# Tuning a nanobody against a bacterial 4'-phosphopantetheinyl transferase

The target was a bacterial 4'-phosphopantetheinyl transferase, a type of enzyme that activates carrier proteins by attaching an arm derived from coenzyme A. The modelled site covered several beta strands, nearby loops and helices, and part of the N-terminal segment.

Target sequence: MTVLPSGGPPSAGSSSRTALPLLIGPTMPDPGDPAWSAWLTDAERAYAAGRRRAAEHLAARRLAKLAALRALDWPGEPPWSDLAVERPGGGRPVLRLGGGLADWCAGQGLGAPGISLTHAAGHAAALAWLAPGEQR

Starting nanobody (VHH, 117 residues): QVQLVESGGGLVQAGDSLRLSCAASGRTFSIQAMGWFRQAPGKERERVASIIIKFDSTDYADSVKGRFTISRDNAKRTLYLQMNTLKPEDTAVYYCAANVESLRQYWGQGTQVTVSS

Folding the sequences together gives this model.
């Protein structure tokens, strides 16, 4: 009988990537602060503007992008224009990648990281994890 | 440093239930998030369920929502995955993973779940 347990996770040849990066931060700056346009798309800001506690929705989305970049072990400045949080069909939030970031991920067999958003006690939080790319 | 050890896998028939356990040891107070991942033969690893410890906030992949439940026992430092109404497509090696304060990841060695029709 030669049943052997596999060592370690299949994609973890290096320990540089975080399996479930979690970022927590305050719900700031204020929703009207122009700084949000540097991090979030017009659609994301419009979505938040229609919600109670707009700052929570804005902060959660910024944290989601950062958590996703941590999961990817992205080596540079955040490419904010290549990241968007969307809600297809009004459902759960998902991350869409564009531009150079999408190409970089595809080159490694990776798709857009999964994300999970939440908030409590004046803070927003985002959890991310790696997802495989579409195999074609 | 954190060590994770999964158990509870096995061979079952479609419709059966299983409960997976992930025992955590070491600096477990530093764990901020945990999750279950699975990898089926010929497929890439996918997240099954996750929990943010501080907020007790759980999240599930659509394919398992309503059938699987993630939970934990702080006293035993153990993460669980209750898997009900198992299907052949749930067949995979299941891995436990944890994120700690230092942004380091830890993985268990995995436990095999096989669901026959």
């Amino acid at each position: 009988m030669t049943v052997l347990p596999s060592g370690g996770p299949p994609s973890a040849g290096s320990s540089s990537r975080t399996a479930l990066p979690l970022l927590i931060g305050p719900t700031m700056p204020d929703p009207g602060d122009p700084a949000w346009s540097a991090w979030l798309t017009d659609a994301e800001r419009a979505y938040a503007a229609g919600r109670r506690r707009a700052a929570e929705h804005l902060a959660a989305r910024r944290l989601a992008k950062l958590a996703a970049l941590r999961a990817l072990d992205w080596p540079g400045e955040p490419p904010w224009s290549d990241l968007a949080v969307e809600r297809p069909g009004g459902g759960r939030p998902v991350l869409r990648l564009g531009g150079g970031l999408a190409d970089w991920c595809a080159g490694q067999g990776l798709g857009a990281p999964g994300i999970s958003l939440t908030h409590a006690a004046g803070h927003a939080a985002a959890l991310a994890w790696l997802a495989p790319g579409e195999q074609r | 440093q954190v060590q994770l050890v999964e158990s509870g896998g096995g061979l079952v028939q479609a419709g059966d239930s299983l409960r997976l356990s992930c025992a955590a040891s070491g600096r477990t107070f530093s764990i901020q998030a945990m999750g279950w991942f699975r990898q089926a033969p010929g497929k890439e690893r996918e997240r099954v369920a996750s929990i943010i410890i501080k907020f007790d906030s759980t999240d599930y992949a659509d394919s398992v929502k309503g059938r699987f439940t993630i939970s934990r026992d702080n006293a035993k430092r153990t993460l669980y995955l209750q898997m009900n109404t198992l299907k052949p497509e749930d067949t995979a090696v299941y891995y436990c993973a944890a994120n700690v304060e230092s942004l380091r990841q830890y993985w268990g060695q995995g436990t095999q779940v096989t669901v026959s029709s």

All structures and outcomes here were computed, so experiments might show different effects on binding. Numbering runs sequentially along each chain and follows no antibody scheme. Each variant was made from the current lead, meaning the best design so far, and its mutations were carried forward only if it beat that lead.

## 1. F55->Y / N99->K

In the starting nanobody, F55 in CDR2 rested on target I24, T118 and A125, while N99 in CDR3 touched target L20 and hydrogen-bonded to its backbone. Changing both gave a much poorer predicted binder.

No reliable pose emerged, so there were no new contacts to inspect. The added hydroxyl or the long, charged lysine could have disturbed the fit, but this variant could not separate them.

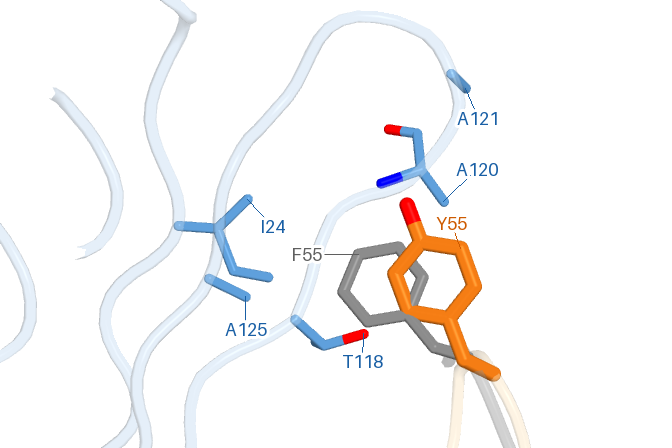
F55->Y overlaid on the earlier pose near target I24, T118 and A125, with the old side chain gray, the new one orange and target residues blue. Only one of the repeated predictions is pictured each time, with dashes for its possible hydrogen bonds; some don't hold up in repeat predictions, and the text doesn't count them.

## 2. Q105->R

Q105 in CDR3 lay along target R17, T18 and A19, hydrogen-bonding to the backbones of R17 and A19. The arginine variant was a far poorer predicted binder.

It could not be placed on the target with confidence. A longer, positively charged side chain may have been unwelcome so close to target R17.

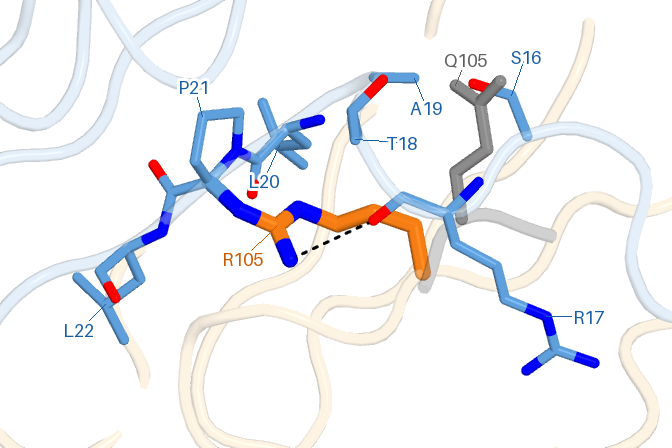
Q105->R beside the target stretch from S16 to L22.

## 3. G35->V

G35 in CDR1, having no side chain, only grazed target L20. Valine made this a much better predicted binder, and it became the current lead.

V35 packed against target L20, and the pose shifted. Binder Q32 reached target L22, binder R45 bonded to the backbone of target G7, and binder I52 moved from target L127 to A125. Binder N99 lost its packing on target L20, and binder L103 its backbone bond to target T18. Filling a gap beside a leucine was the likely benefit, though the rearrangement may also have contributed.

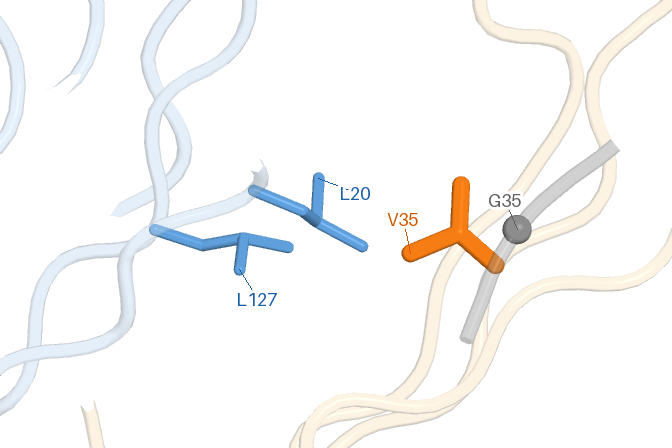
G35->V with target L20 and L127.

## 4. Q32->L

Q32 in CDR1 now leaned on target L22. With leucine there, the nanobody was a poorer predicted binder than the current lead.

L32 still touched target L22, while binder F55 lost contact with target A124. Pairing two leucines looks attractive, but it brought no new partner here, and the contacts did not clearly explain the decline.

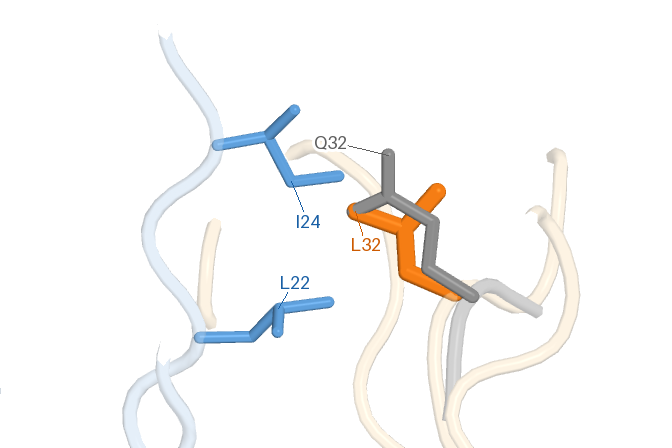
Q32->L near target L22 and I24.

## 5. N99->F

In the current lead, N99 of CDR3 hydrogen-bonded to the backbone of target L20 and touched target L22. Phenylalanine produced a much poorer predicted binder.

There was no trustworthy pose. A phenyl ring cannot replace an amide's hydrogen bond and needs more room. A need for a compact polar residue would also fit variant 1, although the lysine there came with another mutation.

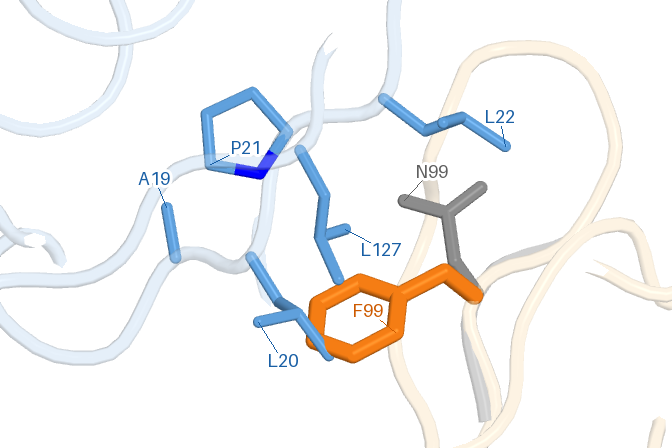
N99->F overlaid on the earlier pose near target L20, P21 and L22.

## 6. F55->Y

The CDR2 ring of F55 sat among target I24, T118, H119, A120, H123, A124 and A125. Tyrosine, now tried alone, gave a far poorer predicted binder.

Y55 retained only target T118, A120 and A125. Binder I52 also lost target A125, while binder L103 picked up target P21. The patch probably could not accommodate the hydroxyl, which takes up space and is costly to bury without a partner.

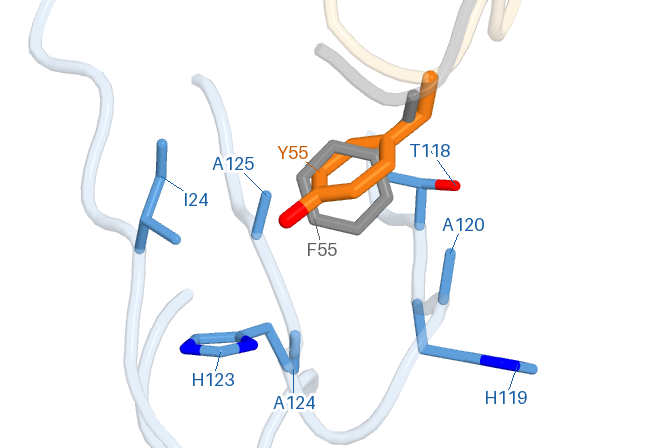
F55->Y among target I24, T118, H119, A120 and H123 to A125.

## 7. A97->S

A97, at the base of CDR3, made only marginal contact with target L20. The serine variant was a poorer predicted binder.

S97 stayed just as peripheral, and binder R45 lost its bond to the backbone of target G7. A hydroxyl may have suited the leucine's surroundings less well, but the contacts offered little evidence.

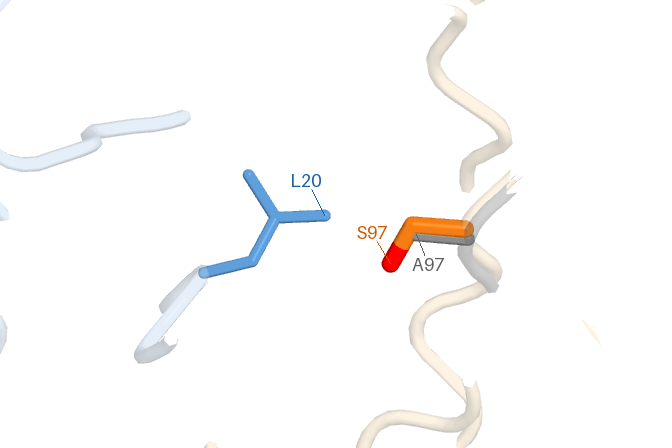
A97->S beside target L20.

## 8. V35->T

V35 in CDR1 was seated against target L20. Swapping it for threonine gave a comparable predicted binder, so the current lead kept valine.

T35 only brushed target L20 and L127. Binder Q32 lost target L22, binder Q105 lost target A19, and binder R45 lost its bond to target G7. These losses had little apparent cost, perhaps because threonine preserved valine's size and branched shape.

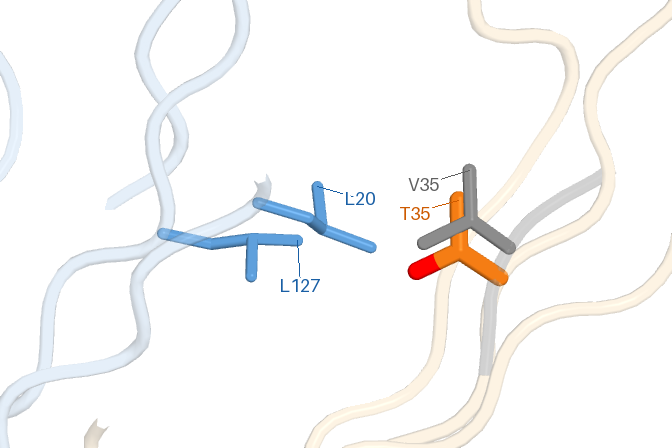
V35->T with target L20 and L127.

## 9. Q105->F

Since the pose shift, Q105 in CDR3 had rested on target A19 and L20. Phenylalanine yielded a better predicted binder, which became the current lead with both V35 and F105.

F105 kept those contacts and added target P21, although binder R45 lost its bond to target G7. Aromatic rings often stack well against proline, and covering this nonpolar stretch probably accounted for the gain.

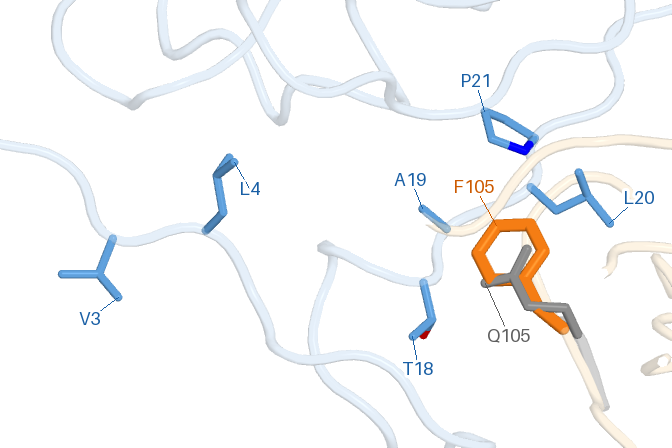
Q105->F with target V3, L4 and T18 to P21.

## 10. F105->L

The new CDR3 ring spanned target A19, L20 and P21. Replacing it with leucine left a much poorer predicted binder.

L105 touched target T18, A19 and L20, leaving P21 to binder L103. Binder F37 lost target L20, binder F55 lost target I24 and H119, and binder K65 came near the similarly charged target R92. Hydrophobicity alone seemed insufficient, and the ring's shape may have helped seat the whole interface.

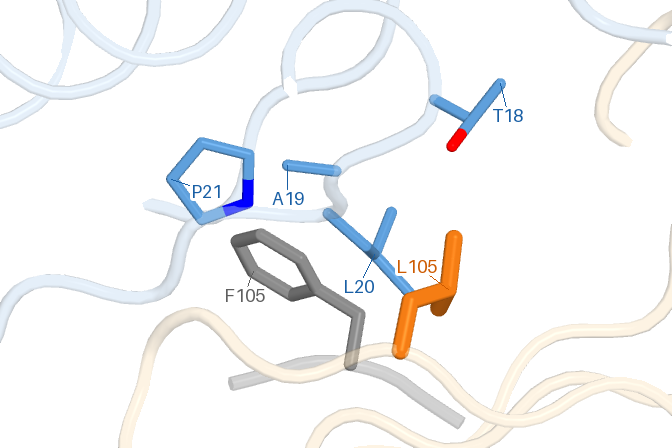
F105->L along target T18, A19, L20 and P21.

## 11. V35->I

V35 in CDR1 still packed against target L20. Isoleucine, larger by a single carbon, made a far poorer predicted binder.

I35 reached both target L20 and L127, and binder A33 also gained contact with L127. More contact therefore did not mean a better design. Crowding was a plausible cause, though the contacts did not show it.

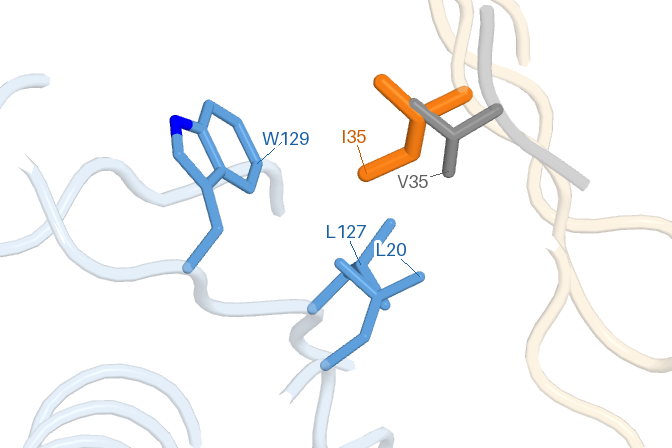
V35->I near target L20, L127 and W129.

## 12. V35->P

This mutation put proline in place of the same CDR1 valine next to target L20. The result was a much poorer predicted binder.

No dependable pose was found. Proline restricts the backbone and lacks an amide hydrogen, so it may have distorted the nanobody strand that carries this position.

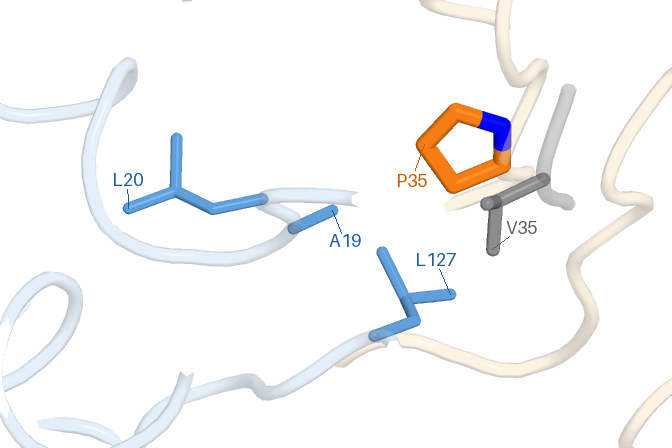
V35->P near target A19, L20 and L127.

## 13. F55->S

In the current lead, F55 of CDR2 contacted target I24, T118, H119, A120, H123 and A125. With serine, the design was a far poorer predicted binder.

Its placement on the target was uncertain. A small polar side chain presumably left most of the ring's patch uncovered.

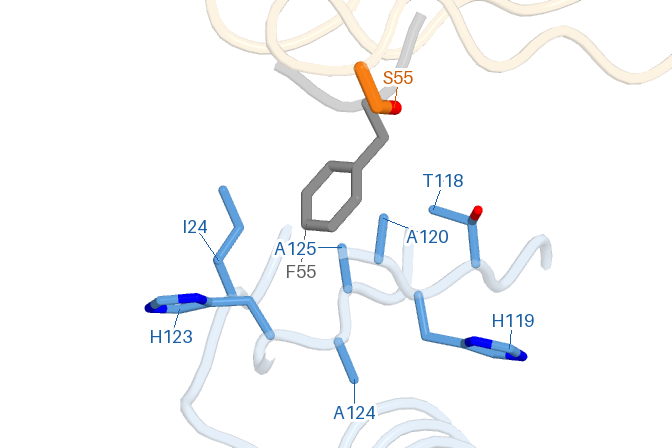
F55->S overlaid on the earlier pose among target I24, T118 to A120 and H123 to A125.

## 14. A33->V / F55->N

A33 in CDR1 lightly touched target L22 and L127, while binder F55 occupied its patch around target I24, T118 and A125. The double mutant was a much poorer predicted binder.

It had no convincing pose. Losing the ring was the likelier cause, given the other results at position 55, but A33->V was never tested alone.

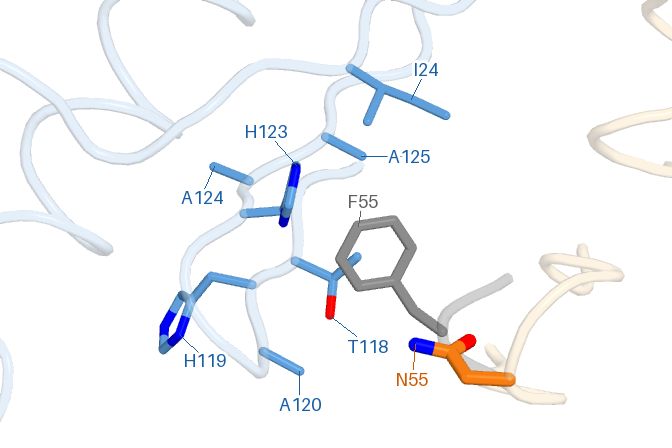
F55->N overlaid on the earlier pose near target I24, T118, H119, H123 and A125.

## 15. F55->H

Here histidine replaced the CDR2 phenylalanine, whose neighbors included target I24, H119, H123 and A125. This too was a far poorer predicted binder.

Again the complex could not be modelled confidently. Histidine is aromatic but smaller and more polar, which suggested that the patch needed a nonpolar ring of phenylalanine's size.

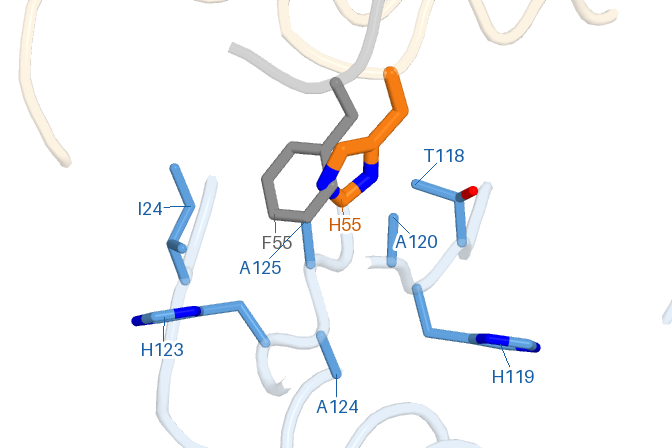
F55->H among target I24, T118 to A120 and H123 to A125.

## 16. D59->S / F105->S

D59 in CDR2 formed a salt bridge with target R92 and both touched and hydrogen-bonded to target S116. F105 in CDR3 covered target A19 to P21. Serine at both positions made a poorer predicted binder.

S59 lost the salt bridge and scarcely reached target S116. S105 touched target L20 and bonded to the backbone of target T18. Binder N99 regained packing on target L20, but binder F55 lost target I24, H119 and H123. Either mutation could have caused the decline, and the new backbone bond may explain why it was milder than with F105->L.

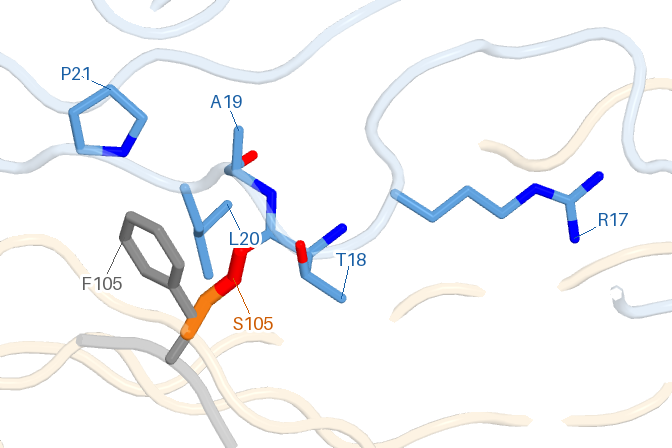
F105->S along the target stretch from R17 to P21.

## 17. S57->E

S57 in CDR2 lay against target T118 and hydrogen-bonded to it. Glutamate turned the current lead into a poorer predicted binder.

E57 kept the contact but lost the hydrogen bond. Its side chain was probably too long to bring an oxygen into position.

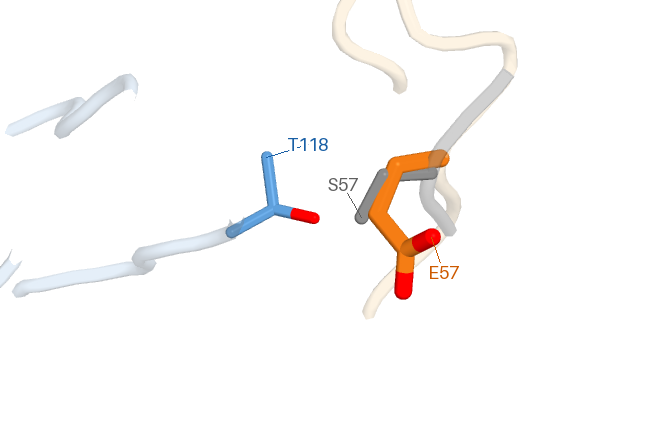
S57->E beside target T118.

## 18. S57->D / L103->N

S57 in CDR2 held its hydrogen bond to target T118, while L103 in CDR3 only skimmed target P21 and R70. Together, the mutations gave a better predicted binder, and both were carried forward.

D57 kept both the packing and the hydrogen bond with target T118. N103 formed a new bond to the backbone of target L22, and binder A33 settled against target L127. Short polar side chains plausibly matched the spacing at both sites, but neither mutation could be credited alone.

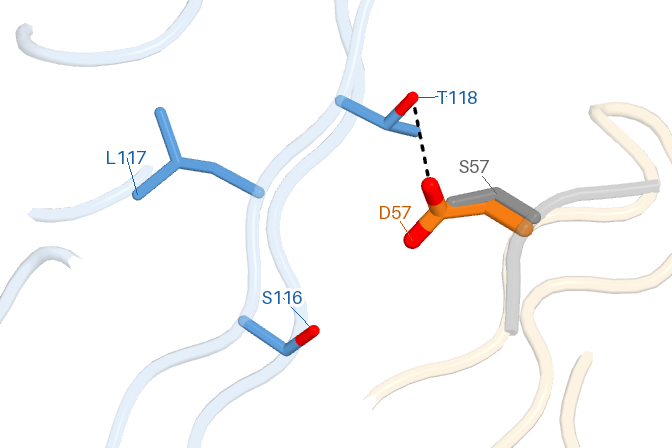
S57->D beside target S116, L117 and T118.

## The final design and what this target wants

Variant 18 was the best design overall. It carried G35->V / S57->D / L103->N / Q105->F and was a much better predicted binder than the starting nanobody, with a confidently modelled interface.

Final sequence: QVQLVESGGGLVQAGDSLRLSCAASGRTFSIQAMVWFRQAPGKERERVASIIIKFDDTDYADSVKGRFTISRDNAKRTLYLQMNTLKPEDTAVYYCAANVESNRFYWGQGTQVTVSS

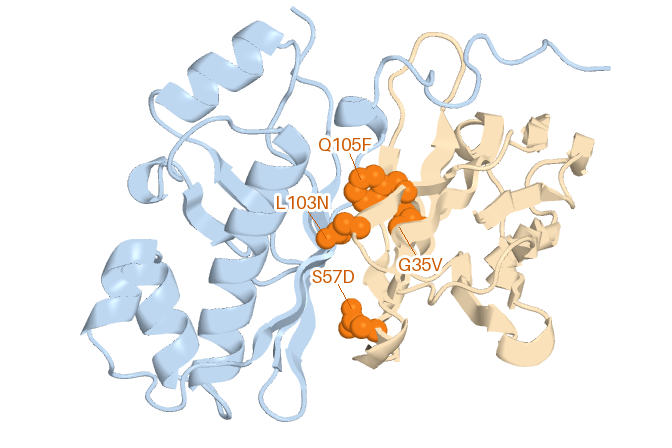
The final complex, with the target pale blue, the binder pale orange and side chains that differ from the start as orange spheres.

The predictions favored closely fitted packing in two areas. At the patch around target I24, T118 and A125, binder position 55 needed phenylalanine, and every variant that replaced it fared far worse. Around target A19 to P21, they favored phenylalanine at binder position 105 and a small branched residue at 35, either valine or threonine. Binder framework residues F37 and W107 added packing on target L20 and W129, and on target P10 and T18, respectively, but were never varied.

Around that packing, the predictions favored short polar side chains. Binder D57 and D59 hydrogen-bonded to target T118 and S116, and binder N99 and N103 to the target backbone at L20 and L22. The evidence for D57, D59 and N103 came only from paired mutations.

The predictions argued against a hydroxyl-bearing or smaller residue at binder position 55, glycine, isoleucine or proline at 35, and arginine or leucine at 105. They also disfavored a bulky ring at 99 and, less strongly, glutamate at 57, leucine at 32 and serine at 97. Overall, they favored side chains of matching size and shape over simply adding hydrophobic bulk.